Side-chain swaps in a nanobody against a Flavobacteriaceae DUF5615 protein

The surface covered by the binder is a patch of helices and an adjoining loop on a DUF5615 domain-containing protein from Flavobacteriaceae, where charged and polar side chains lie among nonpolar ones. All structures here are computer models, and every effect on binding is predicted from them rather than measured.

Target sequence: MKLLLDENLPKKLKYRFPSTFNLITVPELEWGGVKNGDLLKKMNDENLKVLISIDKSFNHQQNLITHSVCLIVLKAKDNRYETLLKFMPKLLSVLNNALDPGVILIEQ

Starting nanobody (VHH): DVQLQESGGGLVQAGGSLRLSCAASGSISDFFEMGWWRQAPGKEREFVARIFILGIKELADSVKGRFTISIDSAENTLALQMNRLKPEDTAVYYCFAVDWDFYWGQGTQVTVSS

Predicted starting complex, target first:
């Protein structure tokens, strides 16, 4: 399963995922600085279905459905690796299920 | 705050077997990832095996088919069964576990003689 890590998430977080997930970062795609609406379009063009972020752009729900993207939002206080590690148990549990387009909010 | 303690290392002839154990001071079910790295003298640490919550297991190519990783919830331990050992498996083996933090054990020596 391909997963896109949003630009502001630490790259080393990808090492905490099983290899059954193909984690890609926004910088690896050279999509740095792309705004959320344009990001969803690029994801659809590249057949990327899942975005992991701390950005709470919930007013974009219809765009997620239109571009067939599941946005997983980690309700974190900051983007530090140590902070995001705390979300890994719930995040991995969510990823073990079928993911529909739309927003999934994960709280610590 | 979490303590990990390896045991089961030792000297064994090539082709032999060893079983490593890693005991945790807290509940082992609290970790989403546990595993083993090893370090031979003068080399960097090398990934050996890991097990994730929900049972996903991953092994390094160099040990696939020979090593098995498991969790014994009743004993609150992580285990590494090492079969058909080779001299190149000689290393200090470190247990690791991950929850909101990353923890390492003290290491246990495995020596495989030819």
């Amino acid at each position: 399963m391909k997963l896109l890590l949003d630009e502001n998430l630490p790259k080393k977080l990808k090492y905490r995922f099983p290899s059954t997930f193909n984690l890609i970062t926004v910088p690896e795609l050279e999509w740095g600085g792309v705004k959320n609406g344009d990001l969803l379009k690029k994801m659809n063009d590249e057949n990327l279905k899942v975005l992991i972020s701390i950005d709470k752009s919930f007013n974009h729900q219809q765009n997620l459905i239109t571009h067939s993207v599941c946005l997983i939002v980690l309700k974190a206080k900051d983007n530090r690796y140590e902070t995001l590690l705390k979300f890994m148990p719930k995040l991995l549990s969510v990823l073990n299920n079928a993911l529909d387009p739309g927003v999934i909010l994960i709280e610590q | 705050d979490v303590q990990l303690q390896e045991s089961g290392g030792g000297l064994v002839q090539a082709g032999g077997s060893l079983r490593l154990s890693c005991a945790a001071s807290g509940s082992i079910s609290d970790f989403f990832e546990m595993g083993w790295w090893r370090q031979a003298p003068g080399k960097e640490r090398e990934f050996v095996a890991r097990i994730f919550i929900l049972g996903i297991k991953e092994l390094a190519d160099s040990v696939k088919g020979r090593f098995t990783i498991s969790i014994d919830s009743a004993e609150n331990t992580l285990a590494l069964q090492m079969n058909r050992l080779k001299p190149e498996d000689t290393a200090v083996y470190y247990c690791f576990a991950v929850d909101w933090d990353f923890y390492w054990g003290q290491g246990t020596q495995v020596t495989v003689s030819s």

Residues are numbered sequentially along each chain, not by an antibody scheme. Every swap is in one of the nanobody's binding loops, CDR1 to CDR3, and each variant is made from and compared with the best design so far. At first this is the starting nanobody, which the modelling cannot place reliably on the target.

1. F52Y, in CDR2, decreases predicted affinity. The swap adds a hydroxyl to an aromatic ring, but neither version has a dependable position on the target, so no contact explains the loss. The starting design is kept.

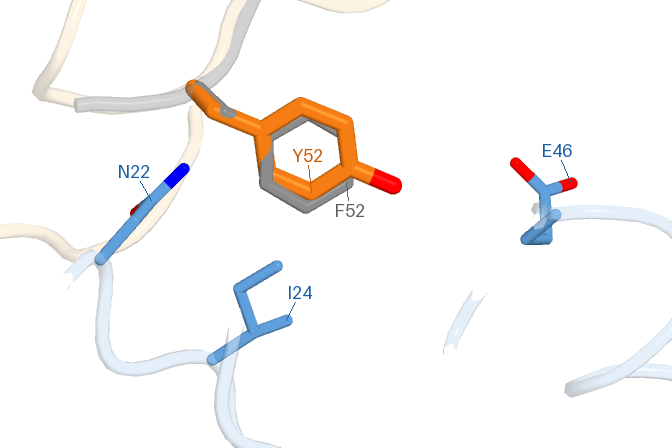
F52Y, with the old binder laid onto the new pose near target N22, I24 and E46; in the close-ups the old side chain is gray, the new one orange and target residues blue. Each close-up shows one of several predicted models, with close polar atoms joined by dashes; some don't hold up in repeat predictions, and the text doesn't count them.

2. F32K, in CDR1, comes out behind in the prediction. A flexible, positively charged chain replaces a nonpolar ring. The binding mode remains uncertain, leaving open what either side chain would meet.

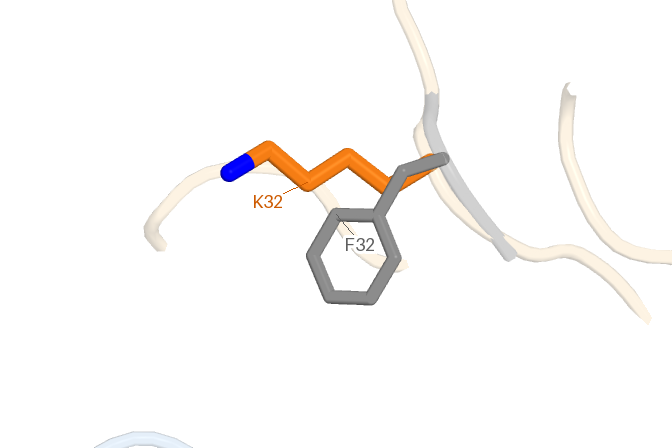
F32K, with the old binder laid onto the new pose and no target residue near enough to draw.

3. F52T with L54E is predicted to impair binding. Together these swaps make CDR2 more polar and add a negative charge. The complex is still unresolved, and neither swap can be blamed individually.

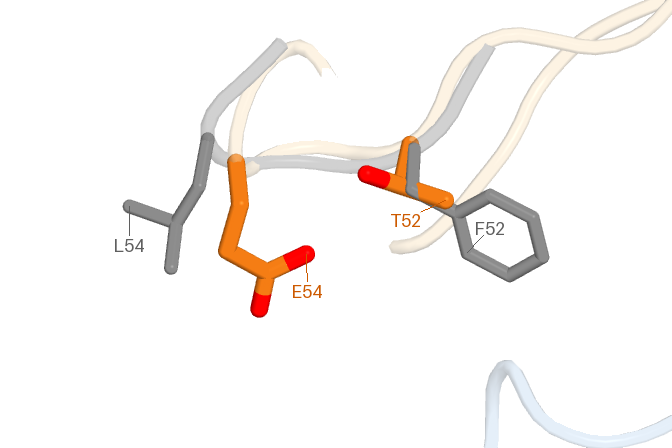
F52T and L54E, with the old binder laid onto the new pose and no target residue within drawing range.

4. With E58G in CDR2, predicted affinity decreases. Glycine removes the acidic side chain and gives the backbone more freedom, but the models are too uncertain to show whether either change matters.

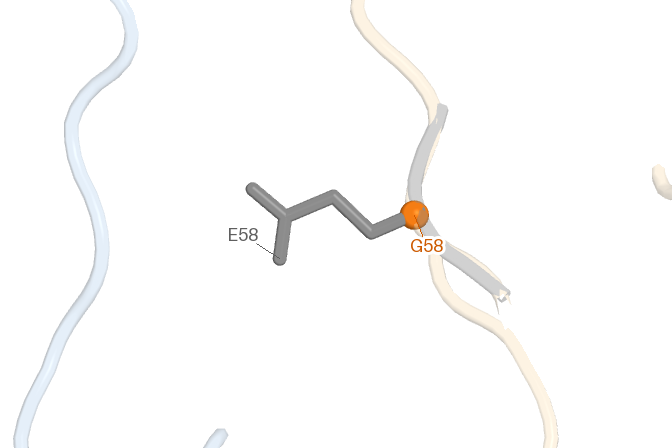
E58G, with the old binder laid onto the new pose and no target residue close enough to show.

5. R50Y, also in CDR2, is predicted to be damaging. It trades a long, positively charged hydrogen-bond donor for a neutral aromatic ring. No trustworthy contacts are available for either.

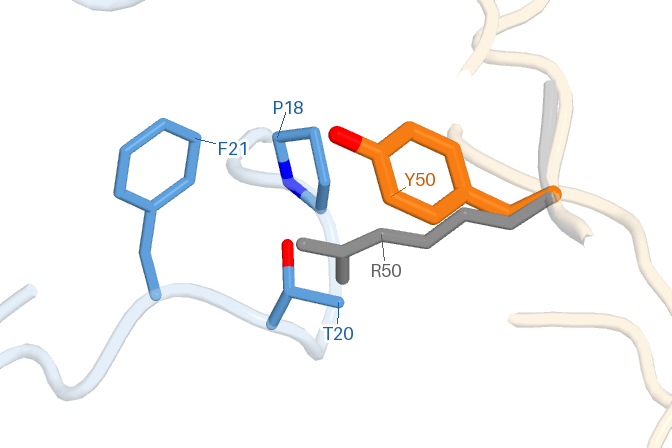
R50Y near target P18, T20 and F21, with the old binder laid onto the new pose.

6. I56L with E58I comes out behind in the prediction. One swap shifts the branch point of a nonpolar CDR2 side chain, and the other replaces an acid with a hydrocarbon. The binder still finds no reliable placement, and the effects cannot be separated.

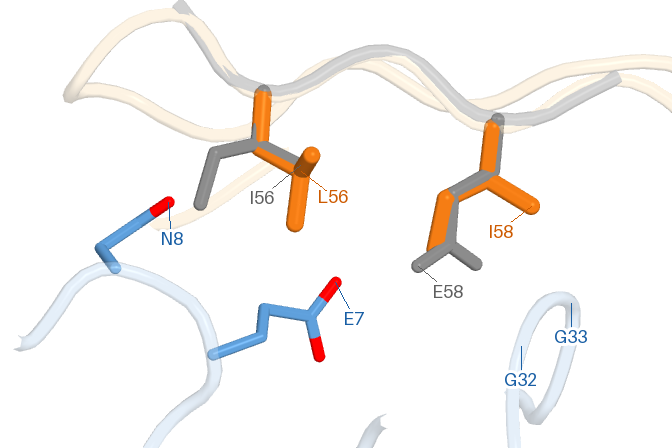
I56L and E58I near target E7, N8, G32 and G33, with the old binder laid onto the new pose.

7. F32Y with E33L decreases predicted affinity. CDR1 gains a hydroxyl and loses a negative charge, with no dependable interface to account for the result. The starting nanobody remains the best design so far.

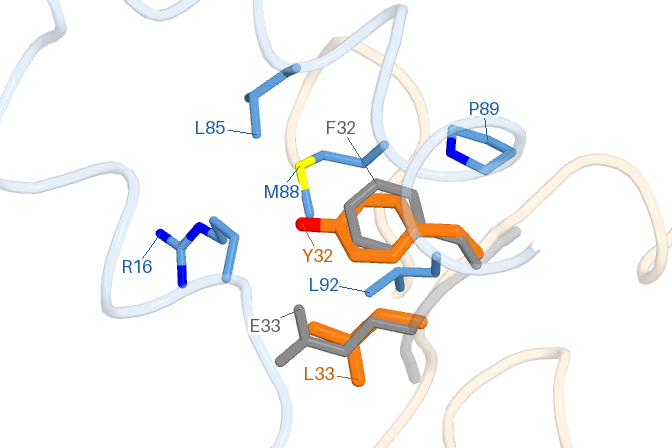
F32Y and E33L with target R16, L85, M88, P89 and L92.

8. E58D is predicted to improve binding. The binder now settles into a well-defined position, where its D58 rests against target P18 and S19 and hydrogen-bonds to both the backbone and side chain of S19. Aspartate keeps glutamate's charge but is one carbon shorter, which probably places the carboxylate at a suitable distance from this loop. The swap is carried forward.

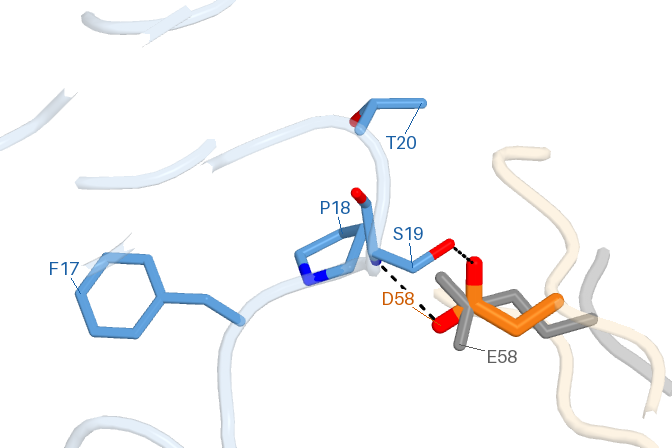
E58D beside target F17, P18, S19 and T20.

9. F52Q sharply decreases predicted affinity. In the best design so far, binder F52 lies against target R16, F17 and P18; with glutamine, the binder's placement becomes uncertain. A flexible amide is probably a poor substitute for a broad ring against these side chains.

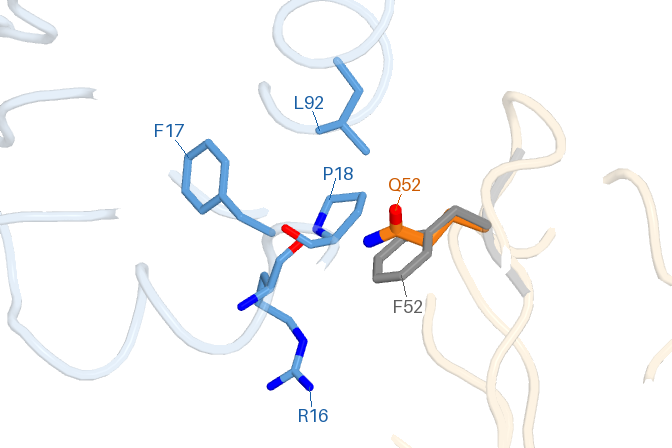
F52Q near target R16, F17, P18 and L92, with the variant laid onto the earlier design's pose.

10. L54R is predicted to be highly damaging. Binder L54 sits against target L92 and N96, whereas the arginine variant has no reliable binding mode. A long, charged side chain may be hard to accommodate against this partly nonpolar stretch of helix.

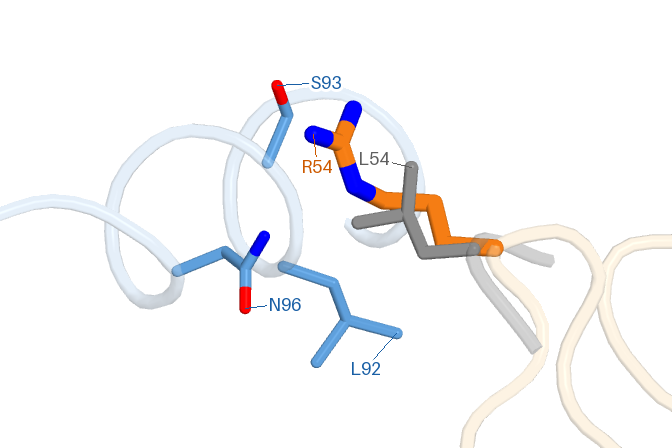
L54R near target L92, S93 and N96, with the variant laid onto the earlier design's pose.

11. F52V with L54I comes out far behind in the prediction. The original binder residues cover target R16 to P18, L92 and N96, and the variant loses its defined placement. Both replacements are nonpolar, so size and shape appear to matter, although either swap could be responsible.

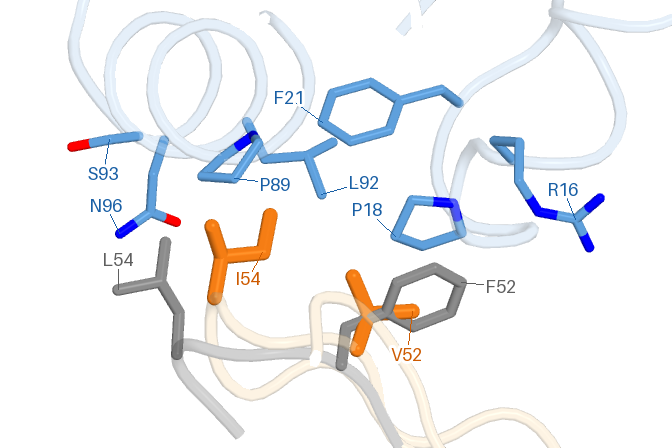
F52V and L54I near target R16, P18, L92 and N96, with the variant laid onto the earlier design's pose.

12. With F52M, predicted affinity decreases steeply. Methionine is large and nonpolar, yet no dependable interface replaces the one in which binder F52 meets target R16, F17 and P18. Taken with the other swaps here, this suggests a preference for phenylalanine's flat, unsubstituted ring.

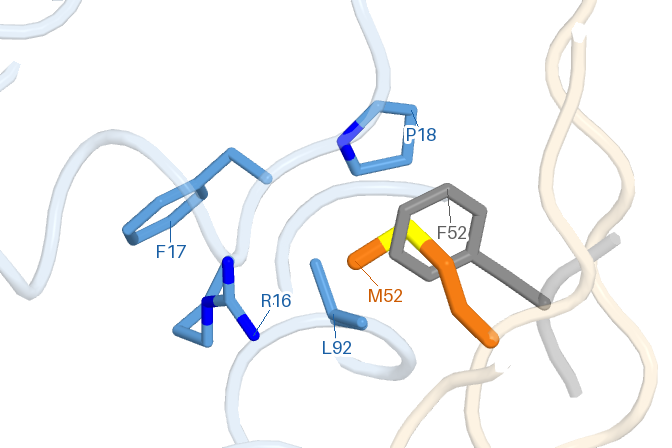
F52M with target R16, F17, P18 and L92.

13. D58N is predicted to impair binding severely. Asparagine is nearly the size of aspartate, but the binder can no longer be placed with confidence. An amide is neutral and puts a donor where an accepting oxygen was, which may spoil the hydrogen bonds to target S19. Since glutamate also fares worse, both charge and length seem important.

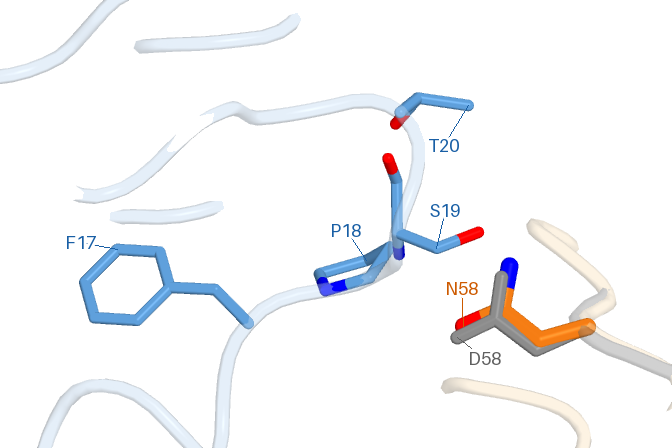
D58N near target F17, P18, S19 and T20, with the variant laid onto the earlier design's pose.

14. F32V decreases predicted affinity. Binder F32 spans target R16, L85, M88 and P89, and with valine the binding mode becomes doubtful. This largely nonpolar patch probably needs a large hydrophobic side chain, a reading consistent with the earlier result for lysine.

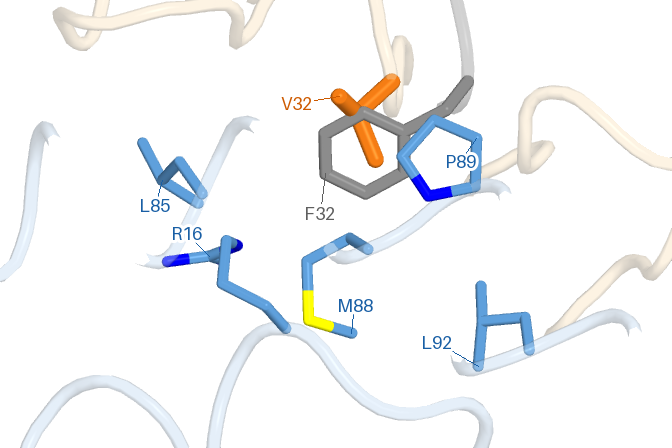
F32V with target R16, L85, M88, P89 and L92.

15. D99S, in CDR3, is predicted to be advantageous. Both aspartate and serine only graze target L85, so the contacts do not explain the gain. Removing a charge beside a nonpolar residue may help, as might a change in the loop's shape. This variant becomes the best design so far.

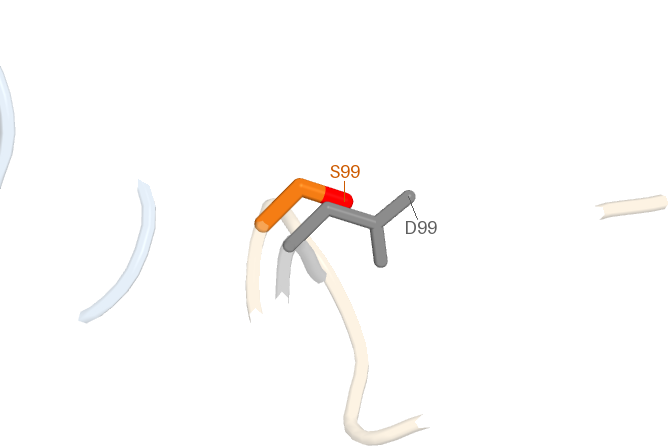
D99S, with no target residue near enough to draw.

16. E33I comes out far behind in the prediction. Binder E33 forms a salt bridge with target R16, which isoleucine cannot do, and the variant's placement is unreliable. The lost charge pairing is the likely cause, and it may also bear on the earlier variant containing E33L.

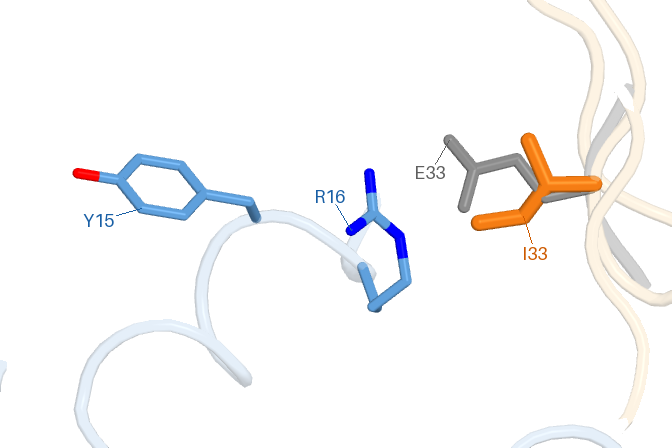
E33I near target Y15 and R16, with the variant laid onto the earlier design's pose.

17. W100S with F102E, both in CDR3, greatly increases predicted affinity. Binder S100 keeps the contact that tryptophan made with target K86. Where binder F102 simply lay against target R16, E102 forms a salt bridge with it, and also touches and hydrogen-bonds to target Y81. Binder V98 gains contact with R16 as well. These new interactions plausibly contribute, but neither swap is tested alone, so the gain belongs to the pair. Both are carried forward.

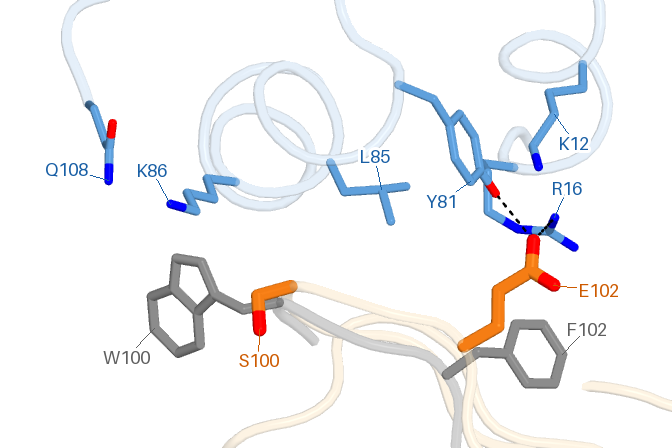
W100S and F102E with target K12, R16, Y81, L85 and K86.

18. S100D is predicted to be tolerated, leaving affinity about the same. Like serine, aspartate touches target K86, but it forms no salt bridge despite the opposite charge. An exposed, flexible lysine may offer little reward for a nearby acid. Serine is retained.

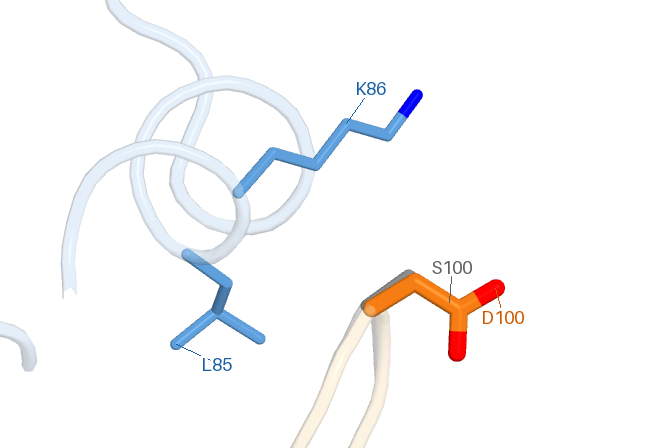
S100D beside target L85 and K86.

19. I56V, in CDR2, leaves predicted affinity essentially unchanged. Both side chains rest on target P18, suggesting that isoleucine's extra carbon adds little to this contact. Isoleucine stays.

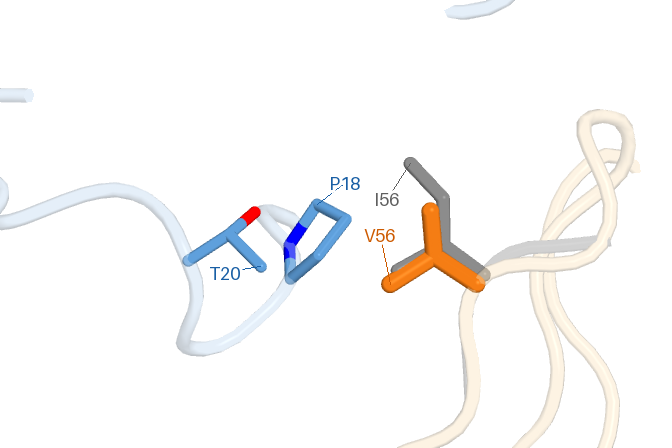
I56V beside target P18 and T20.

The best design overall is variant 17, which carries E58D, D99S, W100S and F102E. It comes out far ahead of the starting nanobody in the prediction and has a confidently modelled interface.

Final nanobody: DVQLQESGGGLVQAGGSLRLSCAASGSISDFFEMGWWRQAPGKEREFVARIFILGIKDLADSVKGRFTISIDSAENTLALQMNRLKPEDTAVYYCFAVSSDEYWGQGTQVTVSS

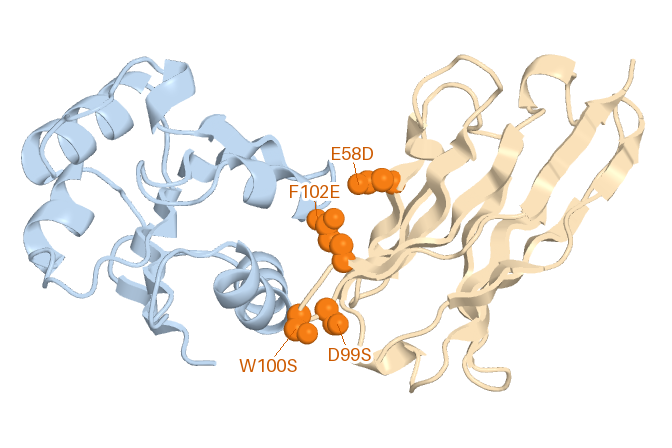
The final complex, with the target in pale blue, the binder in pale orange and side chains that differ from the start as orange spheres.

Against this target, the predictions favor a binder that surrounds R16 with both acidic and nonpolar side chains. Binder E33 and E102 pair with its charge, while F32, F52 and V98 lie against it. Phenylalanine is preferred at binder position 32, over target L85, M88 and P89, and at position 52, over target F17 and P18. Position 58 calls for aspartate, a short acid able to hydrogen-bond to target S19, and leucine is favored at position 54, beside target N96.

Binder R50 hydrogen-bonds to the backbone of target Y15 and F17 and appears worth keeping despite its like charge near R16, although it is varied only before the binding mode is defined. Binder I53 touches target P89 but is untested. Serine is preferred to aspartate at binder position 99, and there is some latitude elsewhere: serine or aspartate at 100, isoleucine or valine at 56. The predictions argue against losing either phenylalanine ring, placing arginine at 54, removing the acid at 33, and lengthening or neutralizing the acid at 58.